Engineer: The target is Prophage PssSM-01, from Pseudomonas: MTAAYSTEDDEQQIQASALSYLRKFQPMHPENDQILFCKTVNYLISAYALSIPTAQKLVSRAYGELKINDERCRLDLGASTEHLAVITDPENGMTWAVPIKAIVDRVIEAPDNCRMRLV

The starting design is a 70-residue minibinder: SLEKELEKRRLRRMIRKLISQIEFLIKGLRQILNSGGNSKRNIKMAKALIQNIKDDIKELLEVIEKLKAV

Modelled complex:
Amino acid sequence: MTAAYSTEDDEQQIQASALSYLRKFQPMHPENDQILFCKTVNYLISAYALSIPTAQKLVSRAYGELKINDERCRLDLGASTEHLAVITDPENGMTWAVPIKAIVDRVIEAPDNCRMRLV
Amino acid sequence: SLEKELEKRRLRRMIRKLISQIEFLIKGLRQILNSGGNSKRNIKMAKALIQNIKDDIKELLEVIEKLKAV
Repeated sequence: MTAAYSTEDDEQQIQASALSYLRKFQPMHPENDQILFCKTVNYLISAYALSIPTAQKLVSRAYGELKINDERCRLDLGASTEHLAVITDPENGMTWAVPIKAIVDRVIEAPDNCRMRLV
Repeated sequence: SLEKELEKRRLRRMIRKLISQIEFLIKGLRQILNSGGNSKRNIKMAKALIQNIKDDIKELLEVIEKLKAV
């Protein structure tokens, strides 16, 4: 037992725990990711004594892994550019083009940017 | 070239992941604001969420610039 543990290894293990929690409890909150977020953050703080910013960071990263593996909407690699994301919704085959700047503007600059976040 | 196409795919995947991370952080912020409390903990949570969102948006813009350069 002489191996040293790094902070990065600990964070990756804790992030994996958050991912497991999200997978287990997302069905219990199917339309309320807001509550899921807060419960998962509180779980990490309680279980691992994390600071608030670190817990939020790791939960957000775990959610990113969850959603990319879910692949409900796919980026069209052939059609997308550095300025324009072309996304296909596999449920209905609809394709739509989203300027990358519009995502940034709607997330930060718009007074009511909740509609972008609820997608 | 193959190297350029692989790098483009990696950067596009990072973009999709970052967008999902930002969306989840924003949902967390909405939950804190909707709970209505001005508790010391809620204020700390909201401030940290805002900073984490800003950091992720900065990273998103950096990844977009990298993709433009490939």

Where do they meet?

Analyst: On a mostly helical surface. Binder helix 1 lies along target F37, Y63 and I68, while helix 2 covers target I52, P53 and Q56. Every verdict on binding comes from a prediction, and the structures too are computed rather than measured.

Engineer: The first step makes the replacements R9N and K68E in the binder. What happens?

Analyst: The pair ranks worse, so the start remains our baseline, the best design so far. Binder R9 in helix 1 has no stable partner, and K68 in helix 2 only grazes target E82. The variant cannot be placed reliably, and these sparse contacts don't explain why.

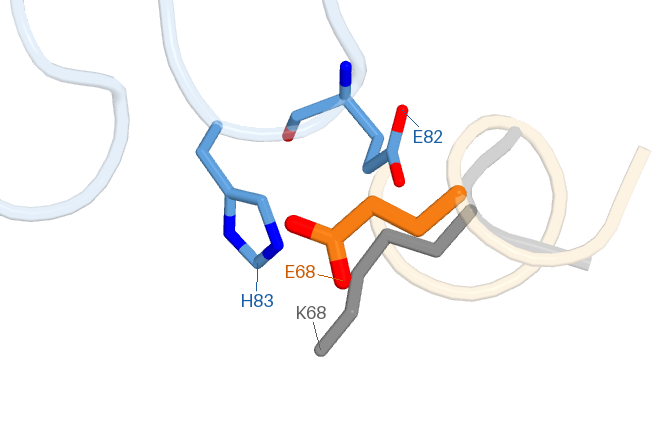
K68E is overlaid on the earlier pose near target E82 and H83, with the old side chain gray, the new one orange and target residues blue. Each close-up shows one of several predicted models, with close polar atoms joined by dashes; a bond that most other predictions lack is treated as absent in the text.

Engineer: What about G28H with R41F?

Analyst: Predicted affinity decreases sharply, and the binder's placement becomes uncertain. In the baseline, G28 in helix 1 brushes target F37 and C38, and R41 in helix 2 hydrogen-bonds to target N42. Histidine may not fit where glycine does, though the two effects aren't separated.

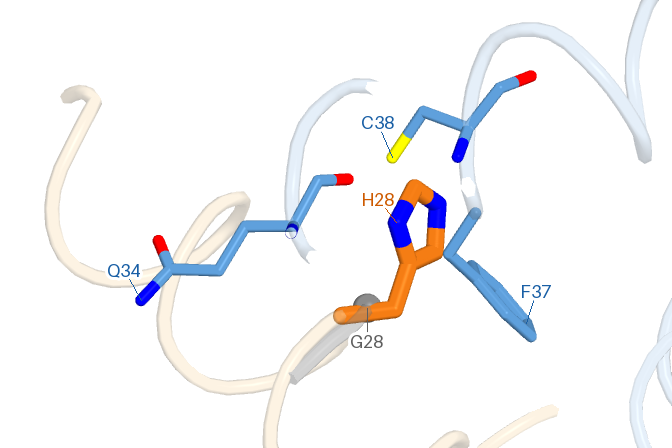
G28H is overlaid on the earlier pose beside target Q34, F37 and C38.

Engineer: And L49A, in helix 2?

Analyst: It is predicted to boost binding and becomes the baseline. Alanine gives up leucine's packing against target F37 and Q56 but keeps the backbone hydrogen bond to Q56. Binder L25 also loses touch with Q56. A smaller side chain may let the helix settle more comfortably.

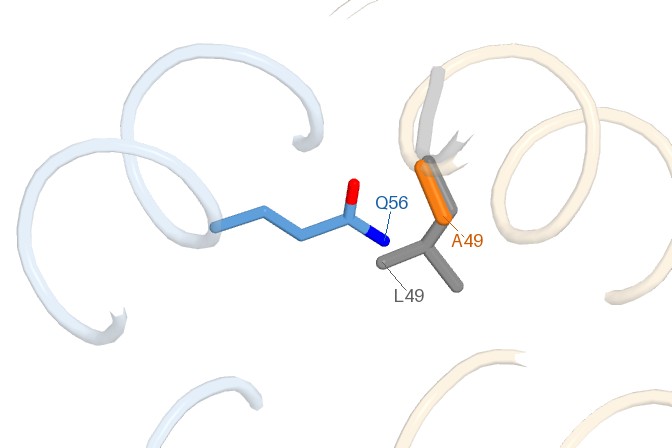
L49A appears beside target Q56, with the old binder overlaid on the new pose.

Engineer: How does L60R fare in the same helix?

Analyst: It ranks far worse and is dropped. Binder L60 has no lasting target contact, and the variant has no dependable pose. A charge here might disturb the binder's own hydrophobic core.

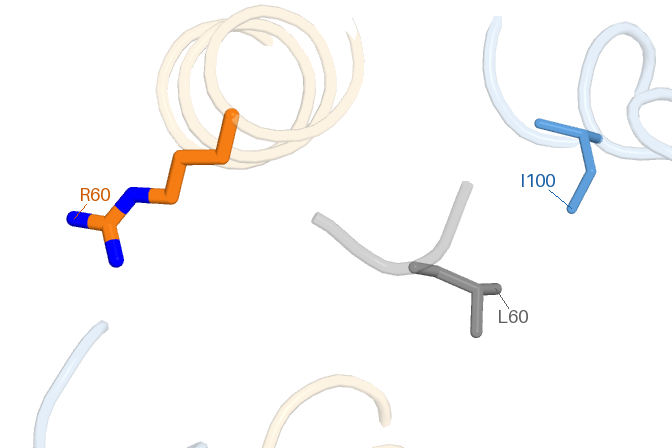
L60R is overlaid on the earlier pose near target I100.

Engineer: What do K27A and R30Q do in helix 1?

Analyst: This variant is predicted to bind more tightly, so both carry forward. Binder A27 still rests against target D33 and Q34, without lysine's salt bridge to D33. Binder Q30 hydrogen-bonds to target Q34, which arginine only skims. The pose also shifts, and neither replacement can take sole credit.

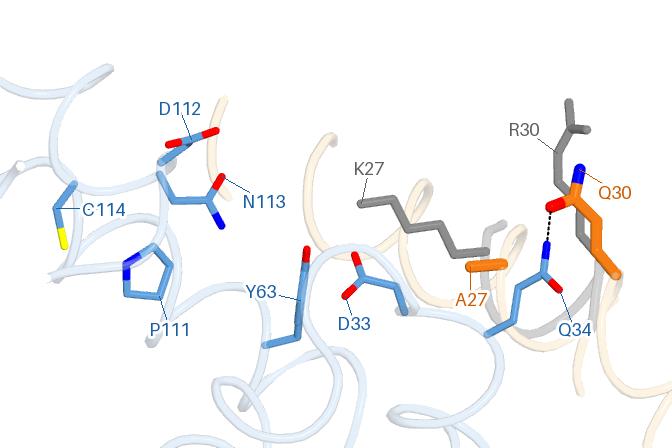
K27A and R30Q are shown with target residues including D33, Q34 and Y63.

Engineer: And R13F, earlier in that helix?

Analyst: It ranks about level, leaving the baseline in place. Arginine lies against target I68, close to the like charge of target R72, whereas phenylalanine meets target P90. Any relief may be offset by binder R16 now approaching the positive target R74.

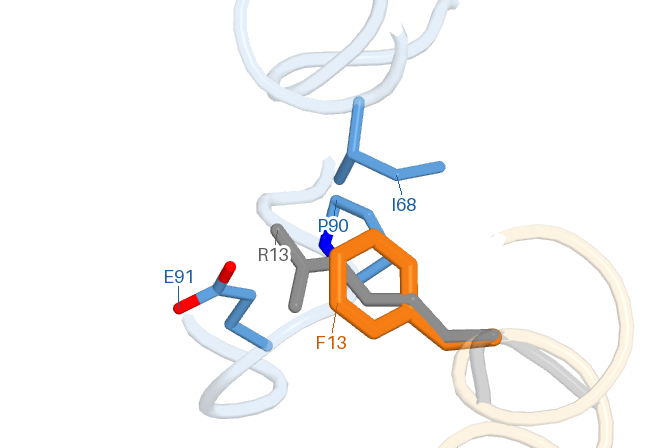
R13F appears with target I68, P90 and E91, with the old binder overlaid on the new pose.

Engineer: Suppose a step pairs Q31V with N52D.

Analyst: That is predicted to diminish binding greatly, and neither is kept. Valine preserves helix 1's contacts with target Q34 and C38. In helix 2, aspartate still touches target K57 but loses asparagine's hydrogen bonds to target Q56 and the P53 backbone. Binder A49 loses its bond to Q56 too. Aspartate's inability to donate a side-chain hydrogen bond is a plausible cause.

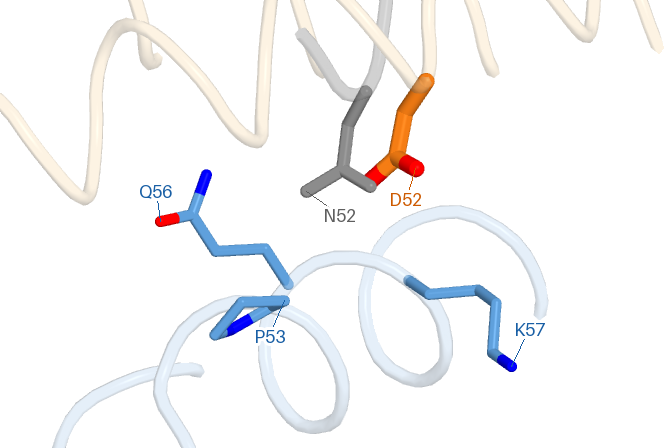
N52D is shown with target P53, Q56 and K57.

Engineer: What of S20D and N34F, both in helix 1?

Analyst: Predicted affinity is essentially unchanged, so the baseline stands. Aspartate meets target Y63 and K67 as serine does. Phenylalanine finds no regular partner where asparagine grazes target Q34, and binder Q30 loses its hydrogen bond to that residue without evident net cost.

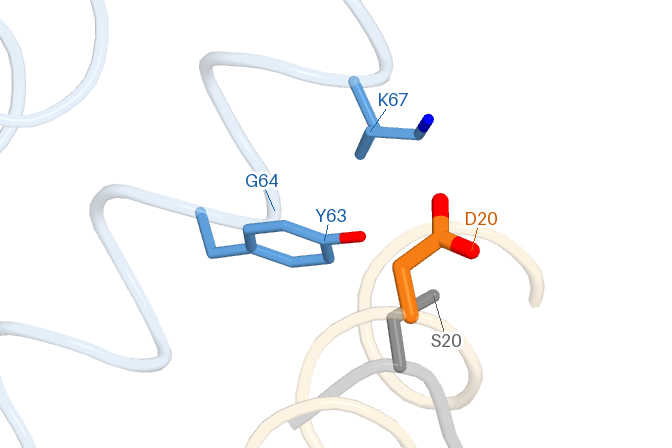
S20D is shown with target Y63, G64 and K67.

Engineer: F24Y adds a hydroxyl on helix 1. What follows?

Analyst: The design is predicted to bind much more weakly, so phenylalanine stays. It occupies a largely hydrophobic pocket formed by target L22, D33, L36, F37, V59 and Y63. Tyrosine gains a hydrogen bond to the F37 backbone but loses L36, while binder A27 parts from target D33. The pocket probably accommodates the extra polar group poorly.

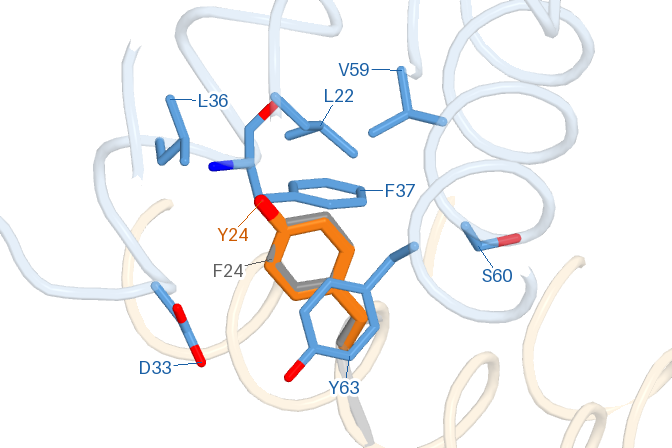
F24Y appears among target L22, L36, F37, V59 and Y63, with the old binder overlaid on the new pose.

Engineer: And A48I, in helix 2?

Analyst: It ranks far worse and is set aside. Alanine touches target P53, while isoleucine also reaches target I52 and Q56, and binder Q30 and K44 gain packing. However, binder N52 loses its hydrogen bond to the P53 backbone. The added bulk seems to disrupt a close fit.

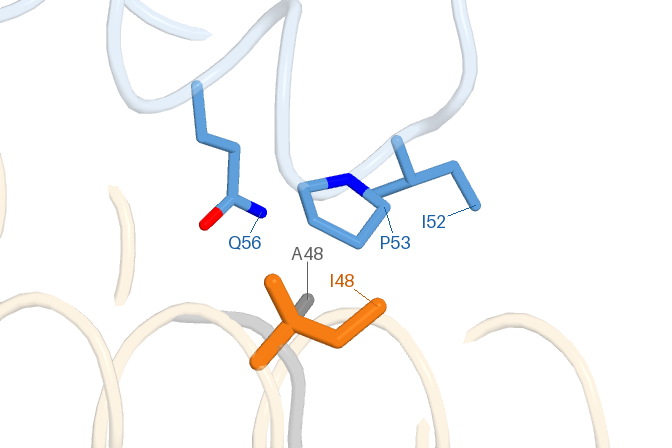
A48I is shown with target I52, P53 and Q56.

Engineer: How about K17Y with L25G?

Analyst: Predicted affinity decreases, and the baseline holds. In helix 1, tyrosine keeps target G64 and I68 but forfeits the salt bridge to E65. Glycine loses most of leucine's contact with target F37 and S60, and may loosen the helix. Binder N52 also loses its bond to target Q56, so several causes are possible.

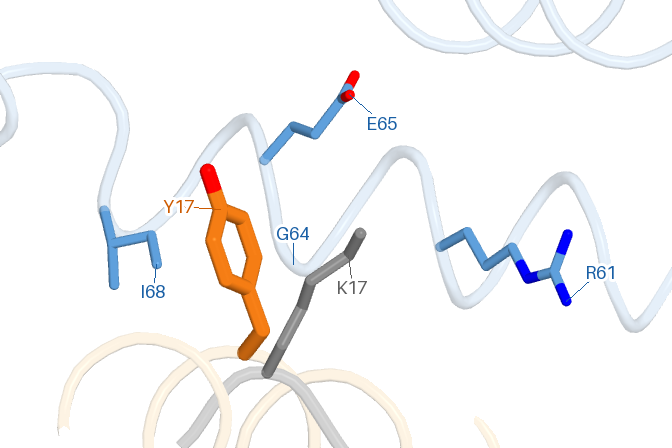
K17Y is shown with target R61, G64, E65 and I68.

Engineer: What comes of S20Y with G37D?

Analyst: Predicted affinity increases, and both join the baseline. Tyrosine retains serine's contacts with target Y63 and K67, extends to I68 and E71, and hydrogen-bonds to E71. Binder position 37, in the loop, has no consistent target contact either way. Tyrosine's reach is the likelier explanation, although it isn't isolated.

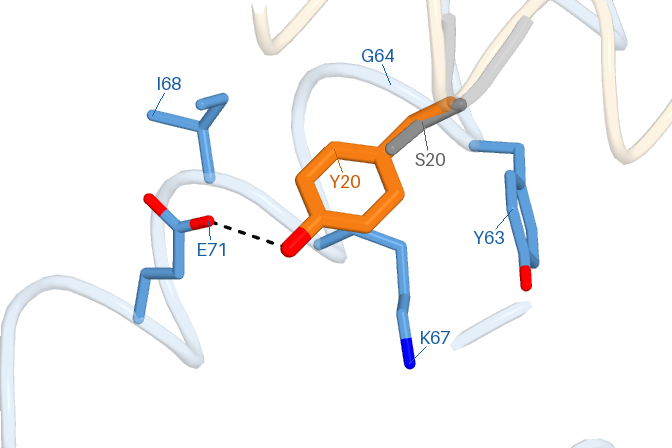
S20Y is shown with target Y63, K67, I68 and E71.

Engineer: And R13H with M45E?

Analyst: Together they are predicted to diminish binding substantially, so neither stays. Histidine still touches target I68 but lacks the salt bridge that R13 makes with target E91 in this baseline. In helix 2, glutamate keeps methionine's contact with target I52 and backbone bond to Q56. Placing a charge against that hydrophobic isoleucine may be costly.

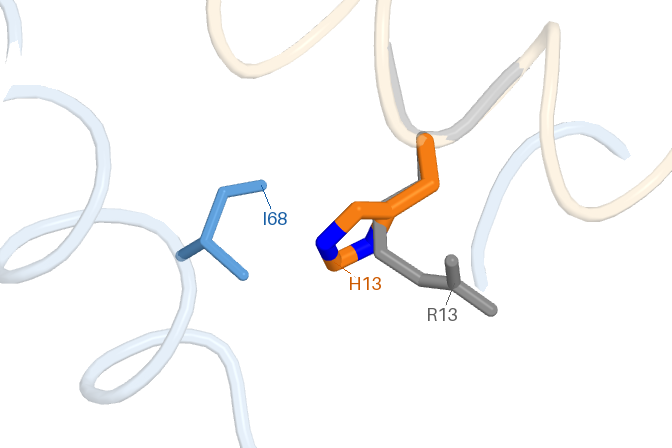
R13H appears beside target I68, with the old binder overlaid on the new pose.

Engineer: What does a step with R41I and A49K give?

Analyst: It ranks far worse and is discarded. Isoleucine loses the hydrogen bond to target N42 and only brushes target I52. Lysine lies against target Q56 without alanine's backbone bond. Binder Y20 loses target Y63, and binder F24 trades target L22 and L36 for Q34. This suggests that bulk at position 49 unsettles both helices, though R41I may contribute.

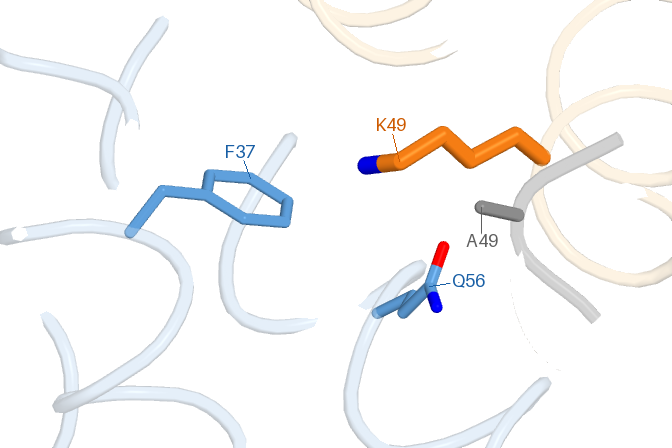
A49K is shown with target F37 and Q56.

Engineer: How do Y20H and N52I compare?

Analyst: That variant is predicted to bind more weakly, so the baseline remains. Histidine keeps the hydrogen bond to target E71 but loses packing against I68 and E71. Isoleucine touches target P53, Q56 and K57 without asparagine's hydrogen bonds. Either loss could matter.

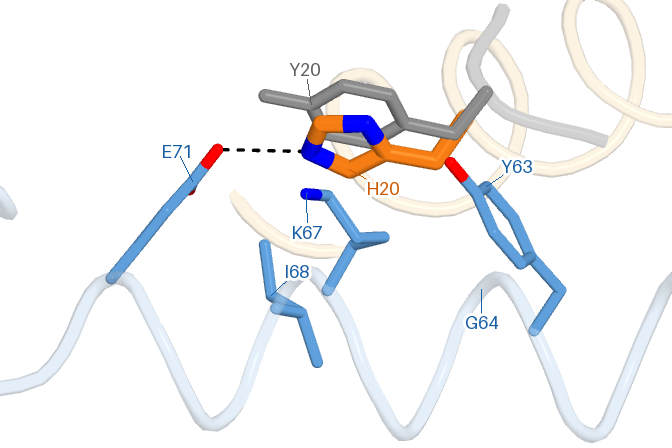
Y20H is shown with target Y63, K67, I68 and E71.

Engineer: And K17F with R41P?

Analyst: Predicted affinity holds about steady, and neither is adopted. Phenylalanine gives up the salt bridge to target E65 while adding contact with R61 and I68. Proline loses the bond to target N42. Either those polar links are dispensable, or the new packing compensates.

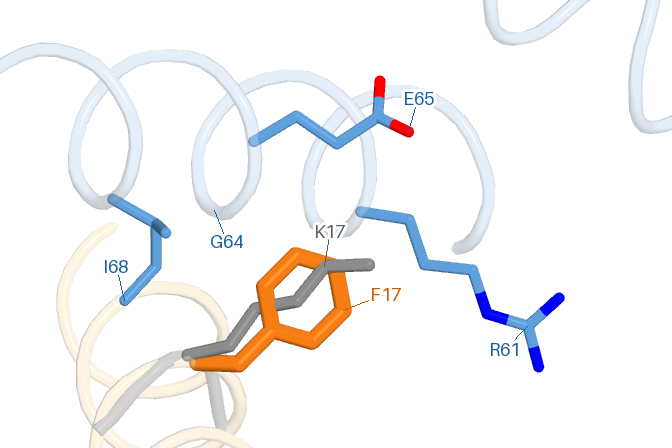
K17F is shown with target R61, G64, E65 and I68.

Engineer: What about Q31G with M45Q?

Analyst: The pair ranks about the same, so the baseline is retained. Glycine loses target C38 and scarcely reaches Q34, which also loses its contacts with binder A27 and Q30. Glutamine preserves methionine's contact with target I52 and backbone bond to Q56, suggesting that a neutral polar side chain is acceptable there.

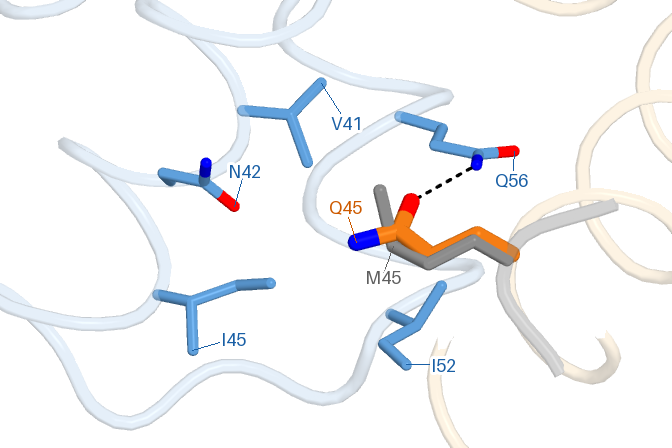
M45Q is shown with target V41, N42, I45, I52 and Q56.

Engineer: Which design ranks best overall?

Analyst: The one carrying S20Y, K27A, R30Q, G37D and L49A, which ranks far better than the start and has a confidently predicted interface: SLEKELEKRRLRRMIRKLIYQIEFLIAGLQQILNSGDNSKRNIKMAKAAIQNIKDDIKELLEVIEKLKAV

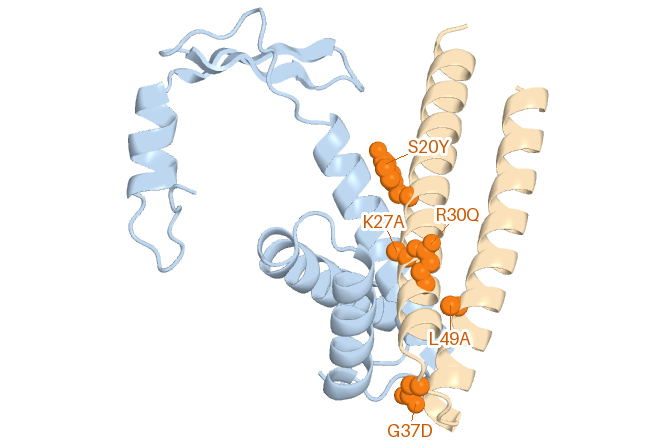
The whole final complex shows the target in pale blue and the binder in pale orange, with side chains that differ from the start as orange spheres.

Engineer: So what does this target want from a binder?

Analyst: On helix 1, the predictions favor phenylalanine at 24 in the hydrophobic pocket. Paired replacements also point to tyrosine at 20 reaching target I68 and E71, leucine at 25 against target F37, and alanine at 27 with glutamine at 30 beside target Q34. On helix 2, they favor small residues at 48 and 49 near target P53 and Q56, and probably a hydrogen-bonding asparagine at 52 and a neutral side chain at 45. Binder positions 17, 31 and 41 appear more forgiving in some combinations.

The predictions argue against a hydroxyl on the ring at 24, bulk at 48 or 49, and arginine in place of binder L60. Less certainly, they disfavor a large residue at 28 and negative charge at 45 or 52.